# Antibody Fv designs against a PTS EIIB type-2 domain

The starting design is an antibody Fv that sits across a loop and the chain ends of its target, a PTS EIIB type-2 domain-containing protein from Bacillota. All structures and outcomes here are computed by structure prediction rather than measured in an assay.

Target: MKIACVCAMGLGSSLILRMTVETALKQLHMKDVEVEVVDTSTARGSQADIIVSSHSFCEQLSDMGVAMIEVVNYTDANYIKEQLQKILFAQ

Starting design: VH: EVQLQQSGAELVKPGASVKLSCTASGFTFDDYLIHWVKQRPEKGLEWIGRIAADDGDTKYDPKFQDKATITADTSSNTAYLQLSSLTSEDTAVYYCAGEDETPMGYWGQGTTLTVSS VL: DIQMTQSPASLSASVGETVTITCRASGNLFNFVAWYQQKQGKSPQLLVYNAKKLGDGVPSRFSGSGSGTQYSLKINSLQPEDFGSYYCQHDNGVLSTFGGGTKLEIK

In silico complex, binder last:
């Protein structure tokens, strides 16, 4: 499984979002998940299973047909954990 | 060298409860999962549930939610499977298995439970 | 939740043959698939994890493949020690499900 965090590269918020996703994965006890921070153009070529990003980037990428986790609070690991479980179990 | 040592065979009456044990050695405690698996005679493997060694988090297959209780004692590096309201359908071999970087890469020897009048 | 269908349920083959065992799922497993071998009277042993990765000490004649909802275990050039039961498993750390198993017998 591959998760792409879509941010502007080199911003502190991109590191925080990746850390929050990794925290959620650890709380789920999930292993063997690749987490990357990429821009929008790299995301389109990444073959990611899941995109985690802001509303505006998720809208830009909405044509990819890839599962999206839209985040408002970049430190909310519980929200990301809940959204991951919905995707994994088809709710 | 990772080892999982399970408790000995059990012969119990219907309606009773039983508690099986699985003691781990050679694990680093940080992010290990201990799984429990049922295998009835001449049947396949059924996942019961698992416990995380670091935080005590448990997950169960819904089929076993009301039958099984998984606990752990971190001071003795031991996981437990308690089975309640035993019937003949609970007669099986029960395995514990350890997951680290690889899913269920380490297996105990199995514990035979016989539920008989 | 996720249903796992393993096929065939039994298989007869000769030493030196190549065999393939398949698992199908009701939903995307995201490569969270493992394969186990169980010899009669023994505990299961991990062969393959994350769909394609060989477990430690597993002979290279074993290989895993697949993605999405369908996964396969291939055994090239069967050896006498390869006869037994094989199970696929979906395991993502949150929940797990085993396939129904495949009994591989000598022909």

Numbering is sequential along each chain, not by an antibody scheme. The heavy chain meets the target's loop: Leu33, Ala52 and Asp55 surround target His29, while Asp31 and Asp100 make backbone hydrogen bonds to target Lys31. Light-chain Asn50 and Lys53 engage target Asp32. Light-chain Phe30, Phe32, Val94 and Leu95 cover a largely hydrophobic surface that includes target Met1, Leu28, Met30, Val33 and the helical stretch from Ile87 to Phe89.

Design 1. Heavy-chain p.Asp55Glu/p.Glu99Asn is disfavored by the calculation relative to the start. In CDR-H2, the longer Glu55 gives up the hydrogen bond to target His29, and Ala52 loses its packing there. CDR-H3 position 99 only grazes target Lys31 with either residue. A looser hold on the histidine may explain the result, though the mutations are not separated.

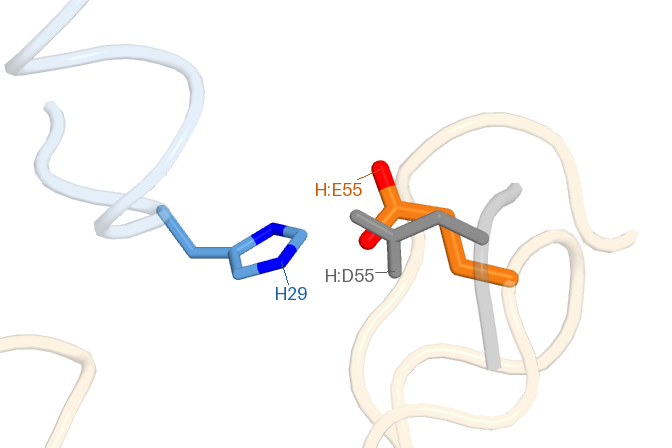
Heavy-chain p.Asp55Glu with target His29; in close-ups the old side chain is gray, the new one orange and target residues blue. Dashes in these pictures mark polar contacts in a single prediction; the text follows the consensus of the predictions, so the two can differ.

Design 2. With heavy-chain p.Asp55Glu/p.Asp100Lys, predicted affinity falls below that of the start. Glu55 keeps the hydrogen bond to target His29, and Lys100 keeps the backbone bond to target Lys31, so the contacts do not explain the loss. A positive charge near that lysine could be unwelcome.

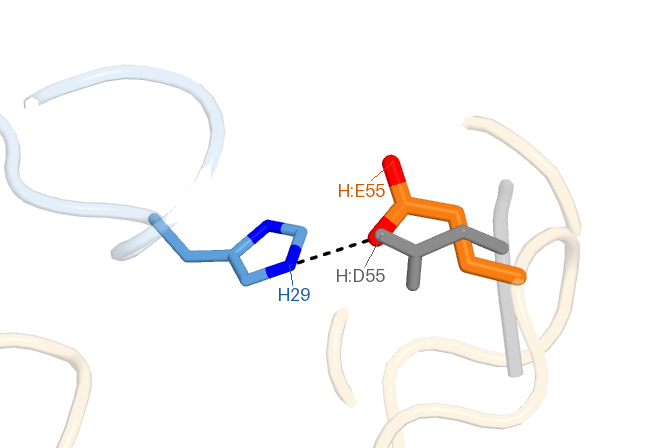
Heavy-chain p.Asp55Glu with target His29.

Design 3. Light-chain p.Gly27Leu/p.Leu29Ala is expected to help greatly. Gly27 in CDR-L1 has no lasting target contact, whereas Leu27 lies against target Phe89 and Gln91. Position 29 stays off the target, though a smaller residue could change how the loop settles. Either mutation may contribute, and both carry forward in the best design so far.

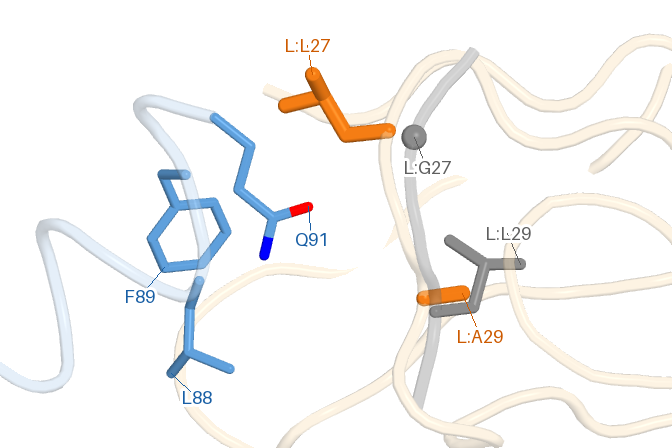
Light-chain p.Gly27Leu/p.Leu29Ala with target Leu88, Phe89 and Gln91.

Design 4. Heavy-chain p.Leu33Arg with light-chain p.Tyr49Asn is much less likely to bind, by the model, than design 3. Arg33 in CDR-H1 still meets target His29 and adds a bond to its backbone, but brings a like charge close to target Lys31. Framework Asn49 loses the tyrosine's faint contact with target Asp32, and light-chain Asn50 loses its hydrogen bond there. Repulsion is a plausible but unisolated cause.

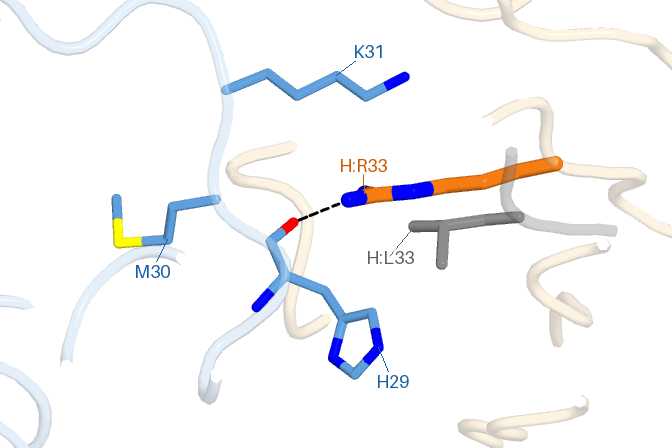
Heavy-chain p.Leu33Arg with target His29, Met30 and Lys31.

Design 5. Heavy-chain p.Asp54Glu leaves predicted affinity about level with design 3. This CDR-H2 residue trades a glancing contact with target His29 for one with target Lys26, without forming a salt bridge. It is not retained.

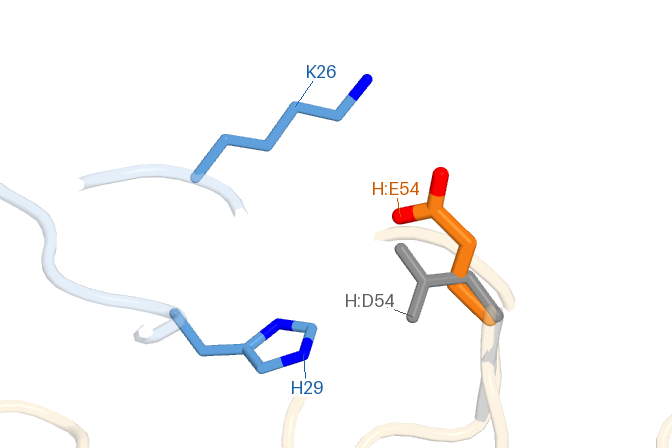
Heavy-chain p.Asp54Glu with target Lys26 and His29.

Design 6. Heavy-chain p.Asp54Glu with light-chain p.Phe32Pro is computed to be strongly unfavorable against design 3. The Phe32 ring in CDR-L1 rests on target Met1, Met30 and Val33, and proline reaches none of them. Light-chain Leu27 also leaves target Phe89. Glu54, here off the target, is neutral alone, so the proline probably accounts for the loss.

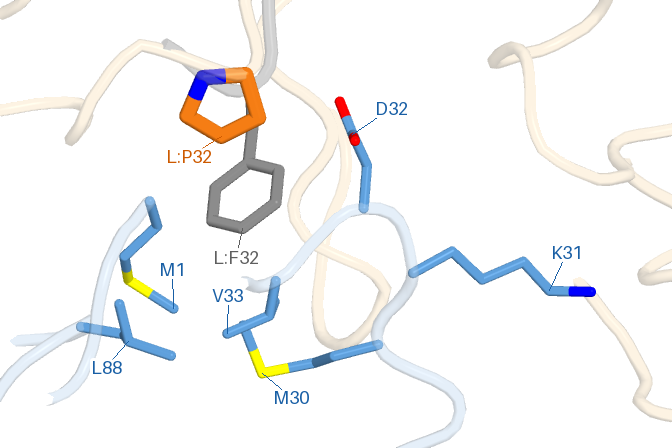
Light-chain p.Phe32Pro with target Met1, Met30, Val33 and nearby residues.

Design 7. For heavy-chain p.Ala52Gln with light-chain p.Leu95Val, predicted affinity falls far below design 3. The original residues touch target His29 and Phe89, respectively. The model cannot place the mutant reliably, so there are no new contacts to interpret and neither mutation can be singled out.

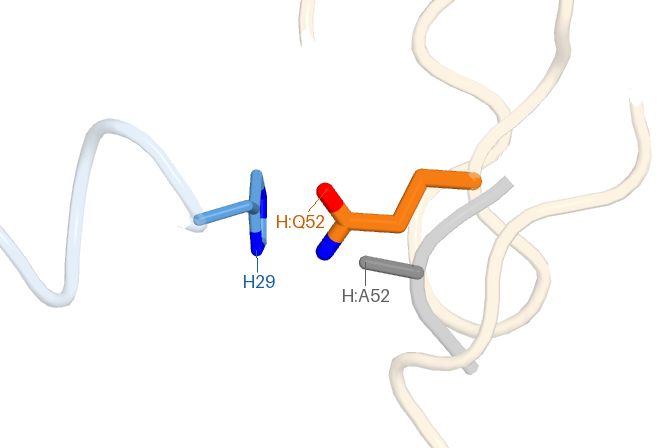
Heavy-chain p.Ala52Gln with target His29.

Design 8. The calculation strongly disfavors light-chain p.Phe32Gly/p.Asn92Thr relative to design 3. Glycine abandons the packing on target Met1, Met30 and Val33, while Thr92 in CDR-L3 turns several faint contacts into packing against target Phe89. As in design 6, the missing aromatic ring is the likelier cause.

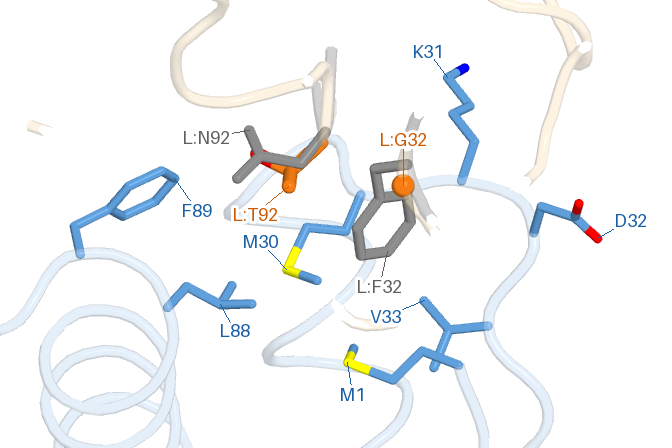
Light-chain p.Phe32Gly/p.Asn92Thr with target Met1, Met30, Val33, Phe89 and nearby residues.

Design 9. Light-chain p.Lys53Arg is computed to be about neutral. Both residues form the salt bridge from CDR-L2 to target Asp32, suggesting that either positive side chain serves. Design 3 remains the best design so far.

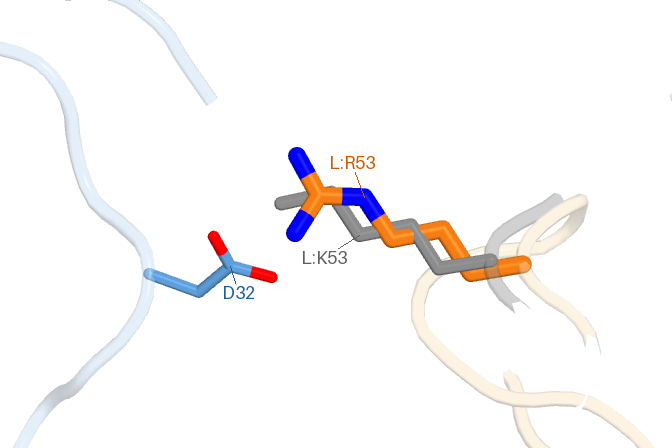
Light-chain p.Lys53Arg with target Asp32.

Design 10. Light-chain p.Asn50Tyr is expected to hurt compared with design 3. The tyrosine in CDR-L2 still lies against target Asp32, but its hydrogen bond goes to the backbone of target Met1 instead. Light-chain Phe32 also loses target Val33. The compact amide seems a better partner for the aspartate than a bulky ring.

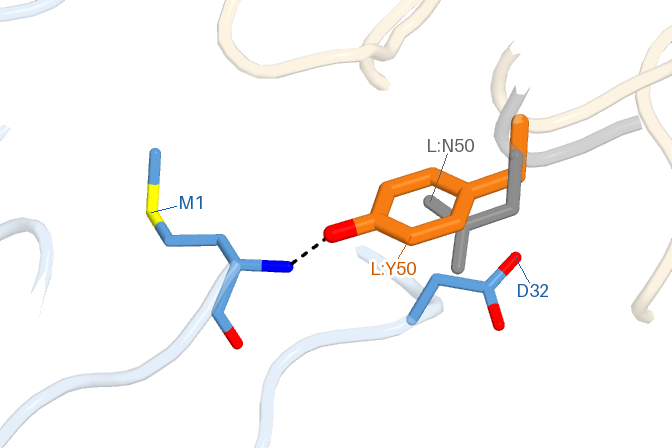
Light-chain p.Asn50Tyr with target Met1 and Asp32.

Design 11. Heavy-chain p.Asp55Glu alone lowers predicted affinity from design 3. The hydrogen bond to target His29 survives, but heavy-chain Asp57 no longer rests on that histidine, and light-chain Asn50 loses its bond to target Asp32. The extra methylene may shift the fit, which could also contribute to designs 1 and 2.

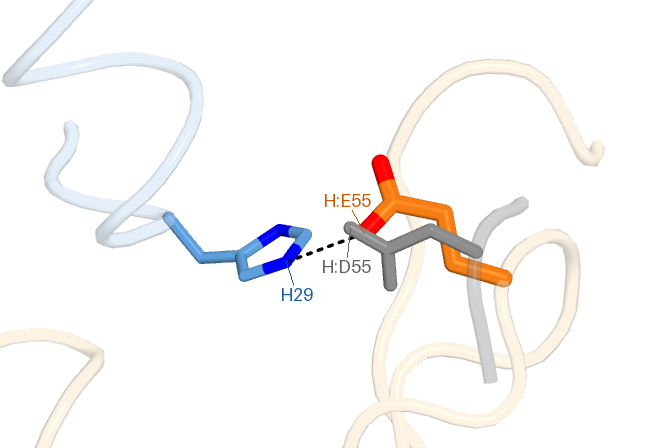
Heavy-chain p.Asp55Glu with target His29.

Design 12. Light-chain p.Leu27Gly/p.Leu95Pro is far less likely to bind, by the model, than design 3. Both positions lose target Phe89, and position 27 also loses target Gln91. Light-chain Val94 comes away from target Leu28 and Phe89, and light-chain Phe30 from target Asp49. Proline may distort CDR-L3, although this pair cannot apportion the loss.

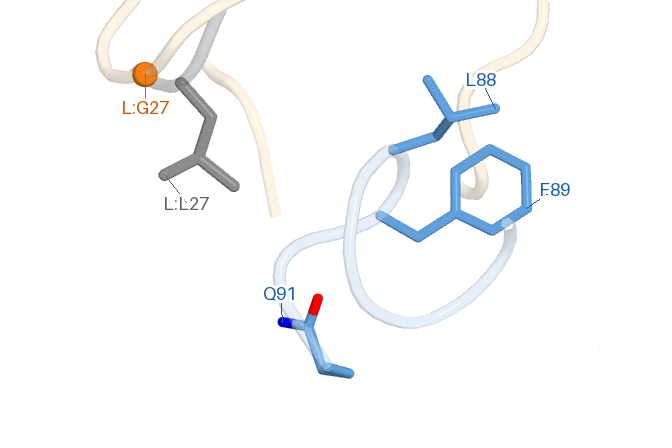
Light-chain p.Leu27Gly with target Leu88, Phe89 and Gln91.

Design 13. Light-chain p.Phe30Leu is expected to hurt badly relative to design 3. Leucine in this CDR-L1 position keeps target Met1 and Asp49 but loses Ile87, Leu88 and Gln91. Light-chain Leu27 and Val94 lose contacts too. Hydrophobicity alone appears insufficient without the ring's breadth to span this surface.

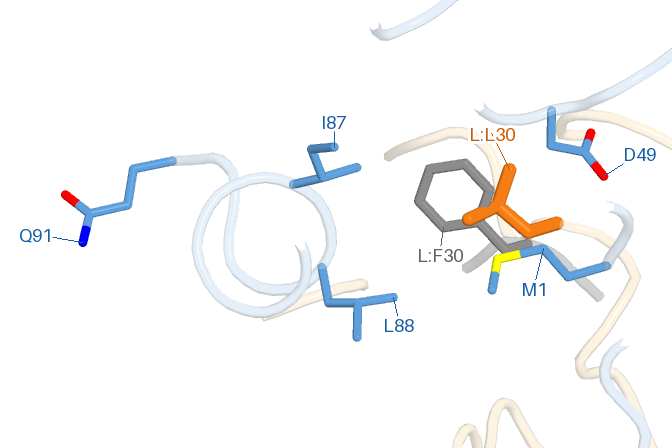
Light-chain p.Phe30Leu with target Met1, Asp49, Ile87, Leu88 and Gln91.

Design 14. Heavy-chain p.Asp54Glu with light-chain p.Asn92Thr is favored by the calculation over design 3. Glu54 now forms a salt bridge with target Lys26. Thr92 settles against target Leu88 and Phe89, which asparagine only brushes, and light-chain Phe32 gains Leu88. Threonine's methyl group plausibly suits this nonpolar patch. Since Glu54 alone is neutral, the gain may come from Thr92 or the combination. Both carry forward.

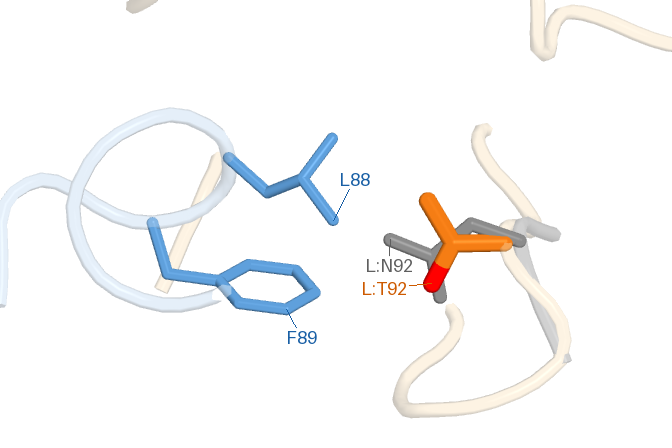
Light-chain p.Asn92Thr with target Leu88 and Phe89.

Design 15. With light-chain p.Leu27Gly, predicted affinity rises above design 14. The leucine's packing on target Phe89 and Ala90 goes, as does light-chain Thr92's on Leu88. In exchange, light-chain Ile2 meets target Phe89 and Gln91, and light-chain Asp1 makes a backbone hydrogen bond to Gln91. Glycine apparently leaves room for the light chain's N-terminus, and it carries forward. Although the backgrounds differ, this points toward Pro95 in design 12 and suggests that Ala29 matters in design 3.

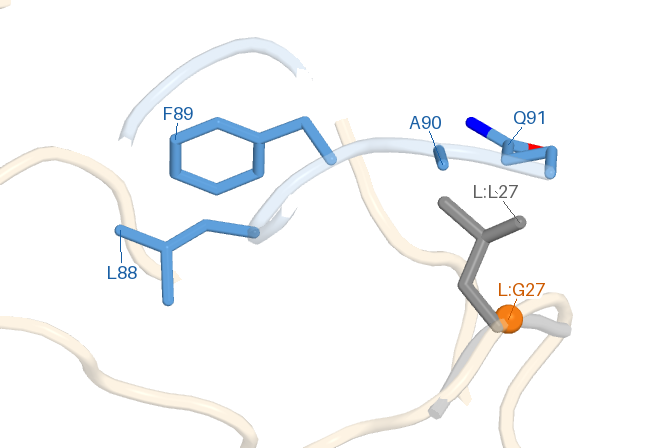
Light-chain p.Leu27Gly with target Leu88, Phe89, Ala90 and Gln91.

Design 16. Heavy-chain p.Ala52Tyr with light-chain p.Asn28Met is computed to be unfavorable against design 15. Tyr52 touches target His29 as alanine does, and Met28 in CDR-L1 only skims target Leu88. Light-chain Asp1 and Ser26 lose their hydrogen bonds to target Gln91, and the backbone bond to target Lys31 passes from heavy-chain Asp31 to Asp100. The lost bonds may matter, but neither mutation is isolated.

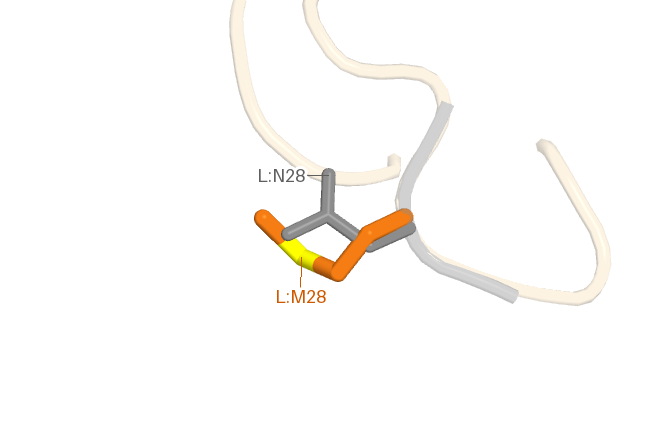
Light-chain p.Asn28Met, with no target residue close enough to be drawn.

Design 15 is the best overall, with a confidently modelled interface and predicted binding far better than the start. It carries heavy-chain p.Asp54Glu and light-chain p.Leu29Ala/p.Asn92Thr, with light-chain position 27 back at glycine.

Final design: VH: EVQLQQSGAELVKPGASVKLSCTASGFTFDDYLIHWVKQRPEKGLEWIGRIAAEDGDTKYDPKFQDKATITADTSSNTAYLQLSSLTSEDTAVYYCAGEDETPMGYWGQGTTLTVSS VL: DIQMTQSPASLSASVGETVTITCRASGNAFNFVAWYQQKQGKSPQLLVYNAKKLGDGVPSRFSGSGSGTQYSLKINSLQPEDFGSYYCQHDTGVLSTFGGGTKLEIK

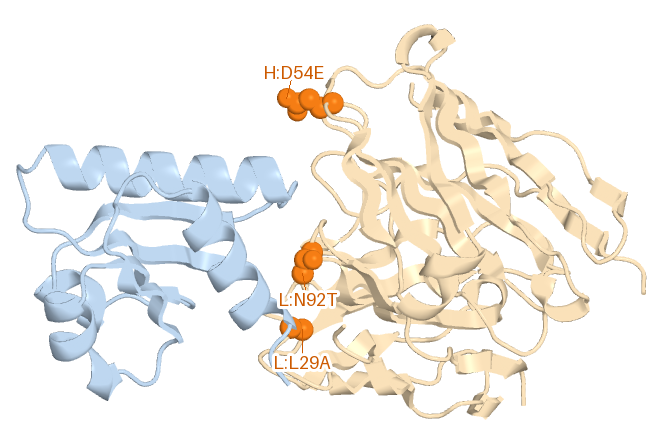
The final complex, with the target pale blue, the binder pale orange and side chains that differ from the start as orange spheres.

The predictions favor a binder that covers this target's hydrophobic surface with two aromatic rings: light-chain Phe30 over target Met1, Ile87 and Leu88, and light-chain Phe32 over target Met1, Met30 and Val33. Target Phe89 is best served by the mostly nonpolar light-chain group of Ile2, Thr92, Val94 and Leu95, in a background with small residues at light-chain 27 and 29.

Along the target's loop, the favored partners are polar and closely sized: heavy-chain Asp55 for His29, and light-chain Asn50 with Lys or Arg at 53 for Asp32. Heavy-chain Leu33 and Ala52 flank the histidine, and heavy-chain Glu54 can pair with target Lys26, though it brings no gain alone.

The predictions argue against shrinking either phenylalanine, lengthening heavy-chain Asp55 or putting tyrosine at light-chain 50. On evidence from paired mutations only, they also discourage positive charge near target Lys31, larger residues at heavy-chain 52 and proline at light-chain 95.